Researcher: The target is the anti-sigma factor antagonist from an Acidobacteriota bacterium: MIVGERRIGDVTVLDLKGRLVFDEGDAVLREHINALVEGGRTHIVLNLLDVTYVDSCGIGVLVSKFVSLRRKGGDLRLVHVTPRSRRLMEITKLMDVFRIFESEAEAIASFSGEPAA

The starting binder is a nanobody, numbered sequentially along its chain: QVQLQESGGGLVQPGGSLRLSCAASGRTDSDASMGWFRQAPGKGREFVASIFLNDGDTDYTDSVKGRFTISRDNAKNTMYLQMNNLKPEDTATYYCARGYFEPGIDPLKLFLHWGQGTQVTVSS

Computed backbone of the complex, before any changes:
Amino acid sequence: MIVGERRIGDVTVLDLKGRLVFDEGDAVLREHINALVEGGRTHIVLNLLDVTYVDSCGIGVLVSKFVSLRRKGGDLRLVHVTPRSRRLMEITKLMDVFRIFESEAEAIASFSGEPAA
Amino acid sequence: QVQLQESGGGLVQPGGSLRLSCAASGRTDSDASMGWFRQAPGKGREFVASIFLNDGDTDYTDSVKGRFTISRDNAKNTMYLQMNNLKPEDTATYYCARGYFEPGIDPLKLFLHWGQGTQVTVSS
């Protein structure tokens, strides 16, 4: 899995490409977000448009980092959730845990007025 | 994968004490929490206590505050629940679980791995 990073003000957008699965994509995403948090960036938008496959371990890393970011006063917000990812989050009853947006602009704007830390 | 094994349940008189243990194996995540849940006959599973594996931060349901203490031994990868001043309403099957704790979110949604349970019975 490849992670592209874009910084728009205090919001970081991560463009995920490939497979968000056990022992591959989940580790890559975890390390990338950990580095951002160490650098003081805790407002994160995940772009899931190009995620071709996700498993339960991939969903697990989303929950893990969501909790980690909220402990730091930030949040993990999602855009372009694919039908596969949506179905898996519905089965695991996590659809109402995440803030999910129809557009990147809306996801980024959602952080306006939020405390940075 | 995570495997969890509870022990230490039993029969005890009101006012007595028990210590539950949960041995964990498998993949580690410093952002995870371990927790205890319980289920009385005919009732849903309820949150009892949690501990954040990174810094040891704890949370308790109101009915056990001051009586129960959650702790862990990182070297042994083992979590404990010390239960003091036990009451008949504490009678339940107690489950060890691993997942994530977030205030304001139902813990049953975020705890993803479960043990088999150990019975605690408080009866005169």

Modeller: All structures and binding changes here are computational predictions, not measurements.

Researcher: In the binder's CDR3, Phe101 grazes target Val67 and Arg71, and Lys109 forms a salt bridge with target Asp96. Would p.Phe101Gly/p.Lys109His change binding?

Modeller: Yes, it is predicted to be far weaker. The design has no reliable pose, so contacts cannot explain why. Glycine may make the loop too flexible.

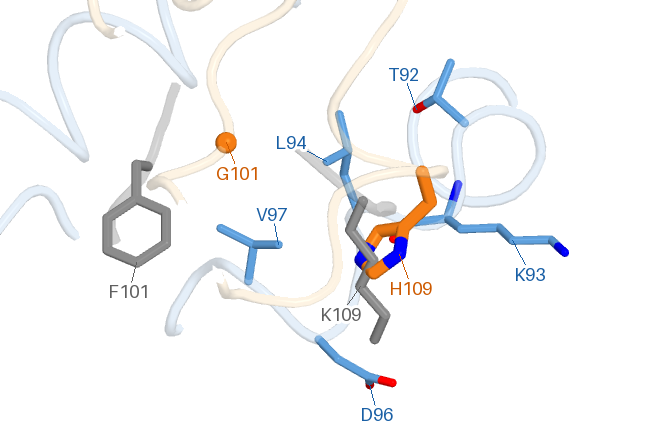
Binder p.Phe101Gly/p.Lys109His, with old side chains gray, new ones orange, and target Thr92, Lys93, Leu94, Asp96 and Val97 blue. In every panel, a dashed line is a polar contact in that particular model; the text follows the consensus of the predictions, so the two can differ.

Researcher: Asp31 in CDR1 pairs with target Lys65 and rests against Ser68, while Asp57 in CDR2 pairs with target Arg71. Does p.Asp31Thr/p.Asp57Gly bind more tightly or more loosely?

Modeller: More loosely, by prediction, and its placement is uncertain. Removing two acids plausibly weakens attraction to this positively charged helix.

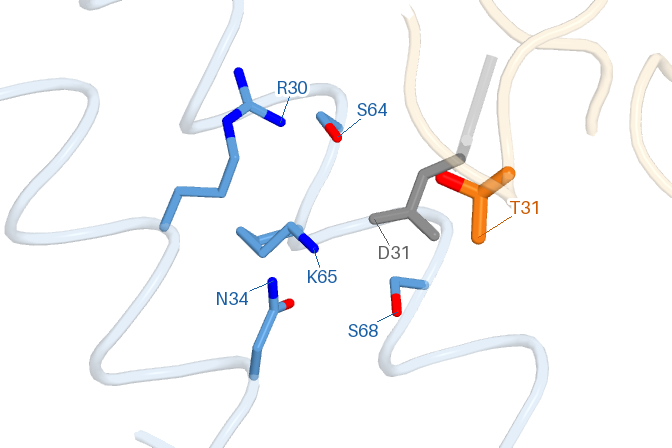
Binder p.Asp31Thr with target Arg30, Ser64, Lys65 and Ser68.

Researcher: p.Asp57Gly/p.Phe101Leu removes that same bridge to target Arg71, along with the ring grazing Val67 and Arg71. Keep or toss?

Modeller: Either, as predicted binding is about the same, so the start remains the parent sequence. Gly57 makes no lasting contact, but Leu101 has a backbone hydrogen bond to target Arg71. Binder Asp31 and Tyr100 gain hydrogen bonds to target Ser68 and Ser64, and binder Leu112 meets target Val63. The Asp57 bridge looks dispensable, which casts suspicion on Thr31 in the previous design.

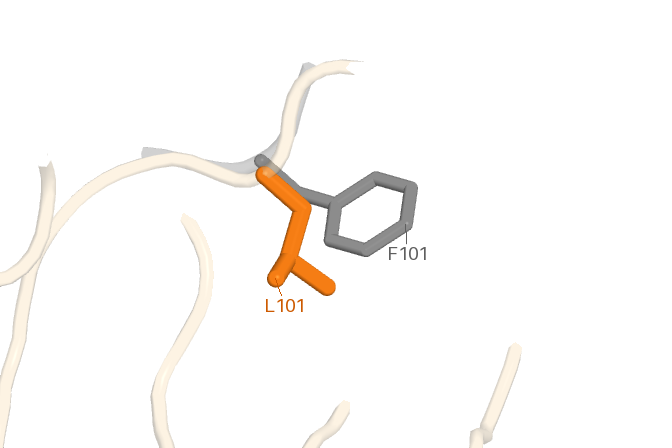
Binder p.Phe101Leu, with no target residue near enough to draw.

Researcher: Ser33 in CDR1 brushes target Arg71, and Glu102 in CDR3 lies along target Arg70 in a salt bridge. Would p.Ser33Leu/p.Glu102Leu bind any differently?

Modeller: Yes, far more weakly in the model, with no dependable pose. Leucine might crowd position 33, but this design cannot separate the two substitutions.

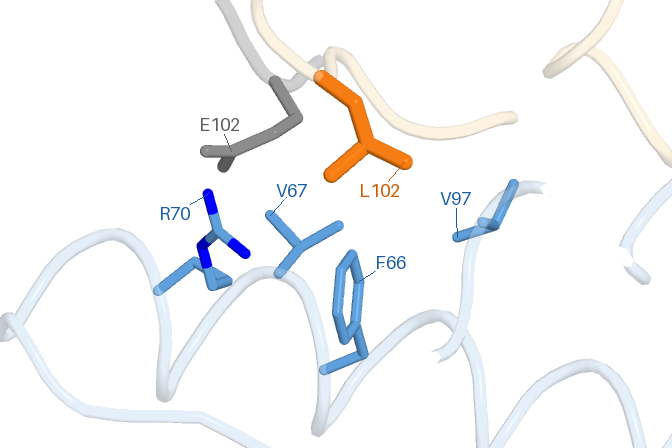
Binder p.Glu102Leu with target Phe66, Val67, Arg70 and Val97.

Researcher: p.Asn54Asp/p.Glu102Leu again gives up the bridge to target Arg70, and changes a CDR2 asparagine with no stable contact. Tighter or looser?

Modeller: Tighter, as predicted, and this becomes the parent sequence. Leu102 nestles against target Phe66, Val67 and Arg70, a largely nonpolar surface that probably suits it. Asp54 only skims target Arg71, while binder Asp55 gains a salt bridge there. Binder Arg27 also pairs with target Asp23, and Tyr100 hydrogen-bonds to target Ser64. Leu33 now seems the likelier cause of the previous loss.

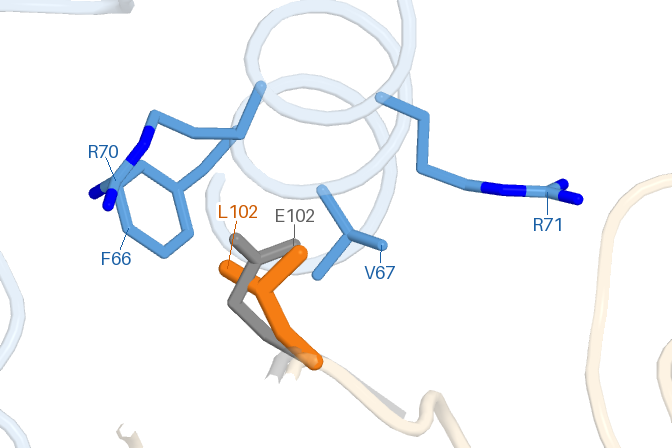
Binder p.Glu102Leu with target Phe66, Val67, Arg70 and Arg71.

Researcher: In CDR3, Lys109 pairs with target Asp96 and leans on Val97, while Leu112 just reaches target Gly60 and Val63. Keep or toss p.Lys109Pro/p.Leu112Ala?

Modeller: Either; computed binding hardly moves, and the parent sequence stays. Pro109 sits against target Lys93, and Ala112 has no stable contact. Binder Ile105 leaves target Phe66 and Val97, and Arg27 loses target Asp23. The contacts do not explain why these losses cost so little.

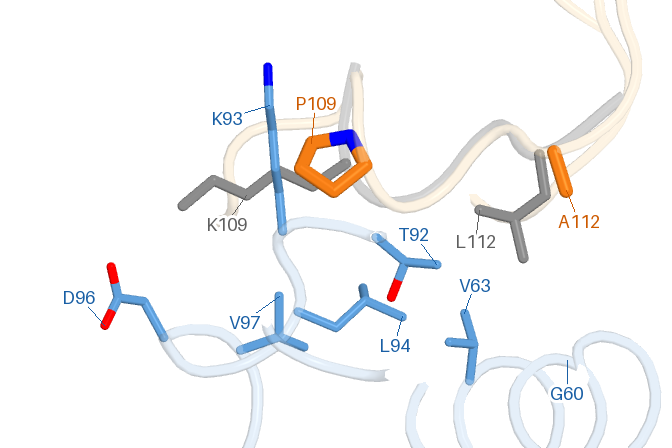
Binder p.Lys109Pro/p.Leu112Ala with target Gly60, Val63, Lys93, Asp96 and Val97.

Researcher: Also in CDR3, Tyr100 covers target Val63, Ser64 and Val67, hydrogen-bonding to the serine. Leu110 lightly touches target Val63, Val67, Leu94 and Val97. Would p.Tyr100Trp/p.Leu110Ala alter binding?

Modeller: Yes, predicted binding is far weaker, and no clear pose emerges. Tryptophan may be too bulky against the helix, or alanine may leave a gap in the nonpolar patch.

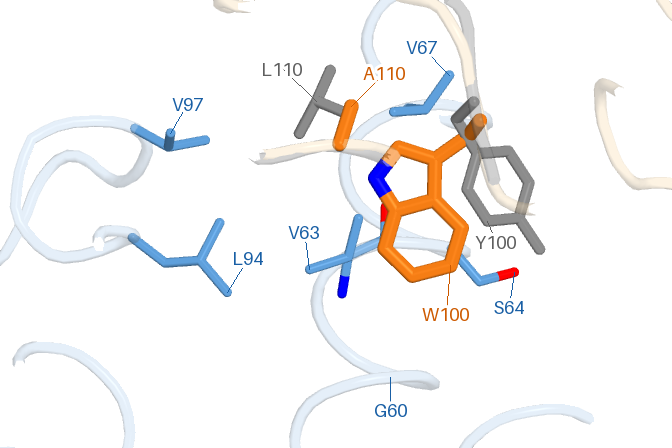
Binder p.Tyr100Trp/p.Leu110Ala laid onto the parent sequence's pose, with target Val63, Ser64, Val67, Leu94 and Val97.

Researcher: p.Tyr100His/p.Leu102Met changes that same tyrosine, plus the leucine against target Phe66, Val67 and Arg70. Tighter or looser?

Modeller: Looser, the model predicts. His100 keeps the tyrosine's packing partners but lacks its hydrogen bond. Met102 retains target Val67 and Arg70 but misses Phe66, and binder Arg27 loses target Asp23. Either new side chain could be a less complete fit to the helix.

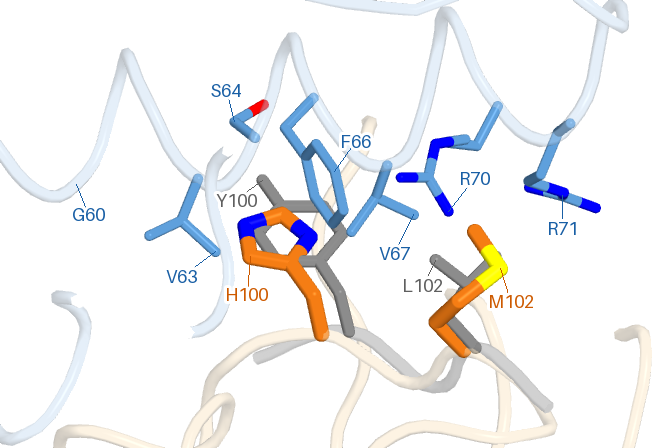
Binder p.Tyr100His/p.Leu102Met with target Val63, Ser64, Phe66, Val67 and Arg70.

Researcher: Binder Asp31 pairs with target Lys65, and Asp54 skims target Arg71. Keep or toss p.Asp31Ile/p.Asp54Gly?

Modeller: Toss; predicted binding worsens. Ile31 lies against target Val67 and Ser68, while Gly54 has no stable partner. The Lys65 bridge goes, as do those from binder Asp29 and Asp55 to target Arg30 and Arg71, though Asp29 gains a hydrogen bond to target Ser64. Added packing apparently cannot replace charge pairing here.

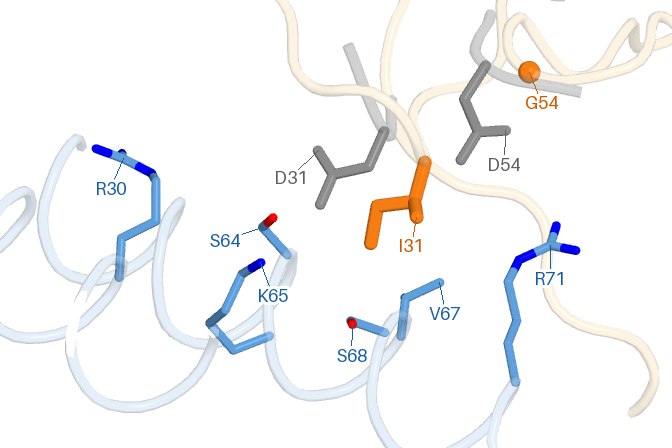
Binder p.Asp31Ile/p.Asp54Gly with target Arg30, Lys65, Val67, Ser68 and Arg71.

Researcher: In CDR3, Leu102 contacts target Phe66, Val67 and Arg70, and Ile105 contacts target Phe66 and Val97. Would p.Leu102Asp/p.Ile105Lys bind any differently?

Modeller: No, essentially the same by prediction, so it is not carried forward. Asp102 lies against target Arg70 and forms a salt bridge. Lys105 keeps the isoleucine's partners, probably through its long carbon chain, and hydrogen-bonds to the backbone of target Val97. Target Ser64 trades its hydrogen bond from binder Tyr100 to Asp29, and binder Arg27 loses target Asp23. Gains and losses seem to cancel.

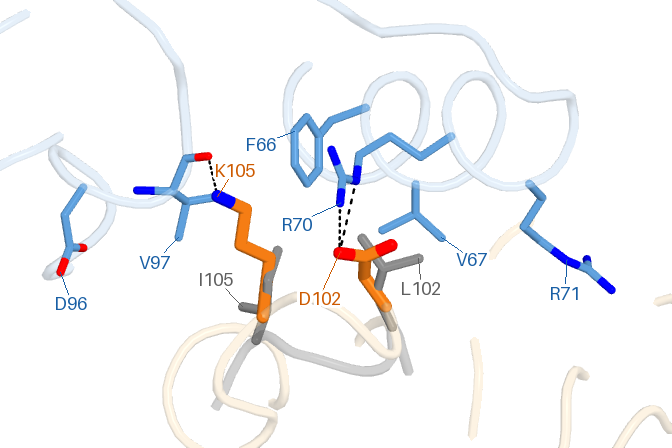
Binder p.Leu102Asp/p.Ile105Lys with target Phe66, Val67, Arg70 and Val97.

Researcher: Gly99 in CDR3 has no stable contact, and Lys109 engages target Asp96 and Val97. Keep or toss p.Gly99Phe/p.Lys109Leu?

Modeller: Toss; binding is expected to weaken. Neither new residue settles on the target. Binder Asp29 and Asp31 gain contacts with target Ser64 and Ser68, but Arg27 loses target Phe22 and Asp23, and Asp55 loses target Arg71. A large ring replacing glycine may distort the loop.

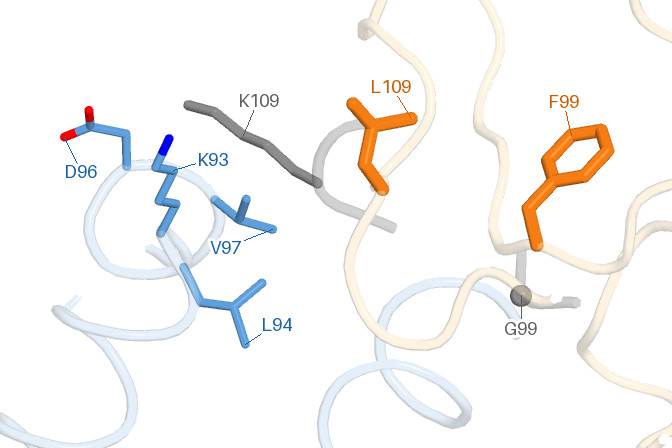
Binder p.Gly99Phe/p.Lys109Leu with target Lys93, Leu94, Asp96 and Val97.

Researcher: p.Asp55Asn/p.Lys109Ile removes the charges pairing CDR2 with target Arg71 and CDR3 with target Asp96. Tighter or looser?

Modeller: Tighter in the prediction, making this the parent sequence. Asn55 only brushes target Arg71, while Ile109 rests on target Lys93 and Leu94. Binder Asp29 hydrogen-bonds to target Ser64 in place of Tyr100, Asp31 gains packing and a hydrogen bond with target Ser68, and Arg27 loses target Asp23. Nonpolar contact with the target's loop may outweigh exposed salt bridges, although neither substitution is tested alone.

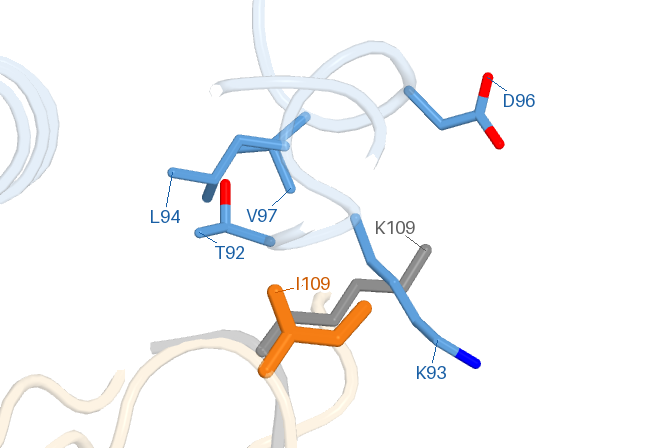
Binder p.Lys109Ile with target Thr92, Lys93, Leu94, Asp96 and Val97.

Researcher: Ala32 in CDR1 has no lasting contact, and Ile109 rests on target Lys93 and Leu94. Would p.Ala32Phe/p.Ile109Pro change binding?

Modeller: Yes, modelled binding is far weaker. Pro109 keeps the same partners, and binder Tyr100, Phe101 and Leu110 even gain contacts. However, binder Arg27 loses target Asp26, and Asp29 loses target Arg30 and Ser64. Since Pro109 is tolerated in an earlier design, Phe32 displacing CDR1 is the likelier explanation.

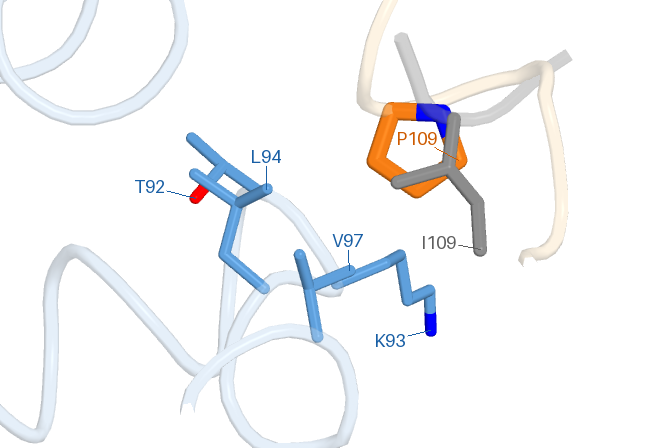
Binder p.Ile109Pro with target Thr92, Lys93, Leu94 and Val97.

Researcher: Arg27 in CDR1 pairs with target Asp26, and Phe52 in CDR2 lies against target Arg71. Is p.Arg27Ser/p.Phe52Tyr tighter or looser?

Modeller: It is predicted to be tighter and becomes the parent sequence. Ser27 has no stable contact, and Tyr52 stays against target Arg71, which gains salt bridges from binder Asp31 and Asp54. Binder Leu102 regains packing with target Val67. Dropping a positive charge may help the acidic loops settle on the basic helix, though the tyrosine could also contribute.

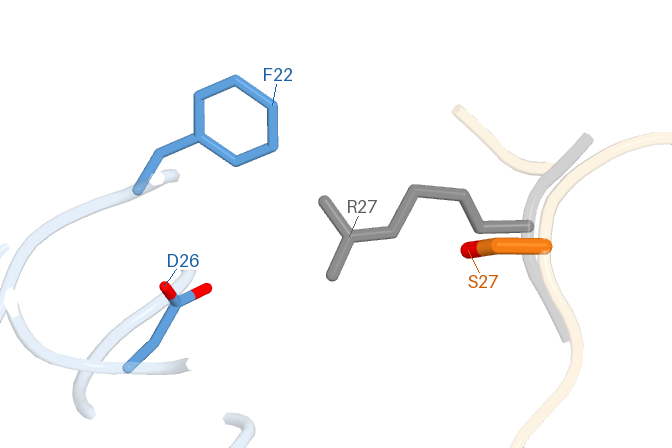
Binder p.Arg27Ser with target Phe22 and Asp26.

Researcher: Binder Tyr52 lies against target Arg71, and Leu102 against target Phe66, Val67 and Arg70. Keep or toss p.Tyr52Asp/p.Leu102Asp?

Modeller: Toss; predicted binding falls sharply. Asp52 and Asp102 form salt bridges with target Arg71 and Arg70, but the packing at both positions disappears, and binder Asp31 loses target Ser68 and Arg71. Asp102 is tolerated earlier alongside Lys105, so losing the ring at 52 may be the greater cost.

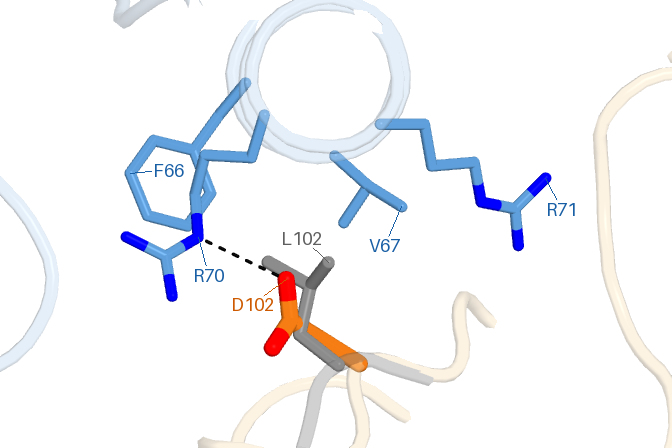
Binder p.Leu102Asp with target Phe66, Val67, Arg70 and Arg71.

Researcher: Which design is best overall?

Modeller: The one carrying p.Arg27Ser/p.Phe52Tyr/p.Asn54Asp/p.Asp55Asn/p.Glu102Leu/p.Lys109Ile. Its predicted binding is far better than the start's, with moderate confidence in the interface.

Its sequence is: QVQLQESGGGLVQPGGSLRLSCAASGSTDSDASMGWFRQAPGKGREFVASIYLDNGDTDYTDSVKGRFTISRDNAKNTMYLQMNNLKPEDTATYYCARGYFLPGIDPLILFLHWGQGTQVTVSS

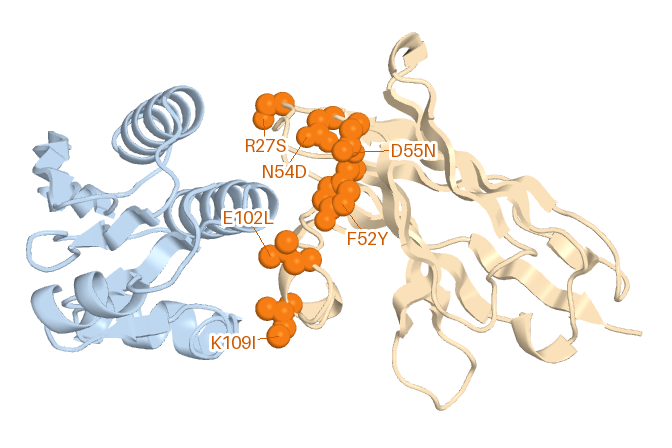
The whole final complex, with the target pale blue, the binder pale orange and side chains that differ from the start as orange spheres.

Researcher: What does this target want from a binder?

Modeller: The predictions favor acids facing its basic residues, beside a snug nonpolar patch. Binder Asp29 pairs with target Arg30, Asp31 with target Lys65 and Arg71, and Asp54 with target Arg71, which also takes an aromatic ring from binder position 52.

In CDR3, they favor tyrosine at 100, covering target Val63 and Val67 and hydrogen-bonding to Ser64. Binder Leu102 and Ile105 together cover target Phe66, Val67, Arg70 and Val97, although an aspartate and lysine pair does about as well. Binder Ile109 ends up against target Lys93 and Val97, and the salt bridges from binder positions 27, 55, 57 and 109 appear dispensable.

The predictions disfavor designs that add bulk at binder positions 32, 33 or 99, put glycine at 101, replace Asp31 or Tyr100, or trade packing for charge at both 52 and 102. Because every design changes two residues, these preferences for individual positions remain inferences.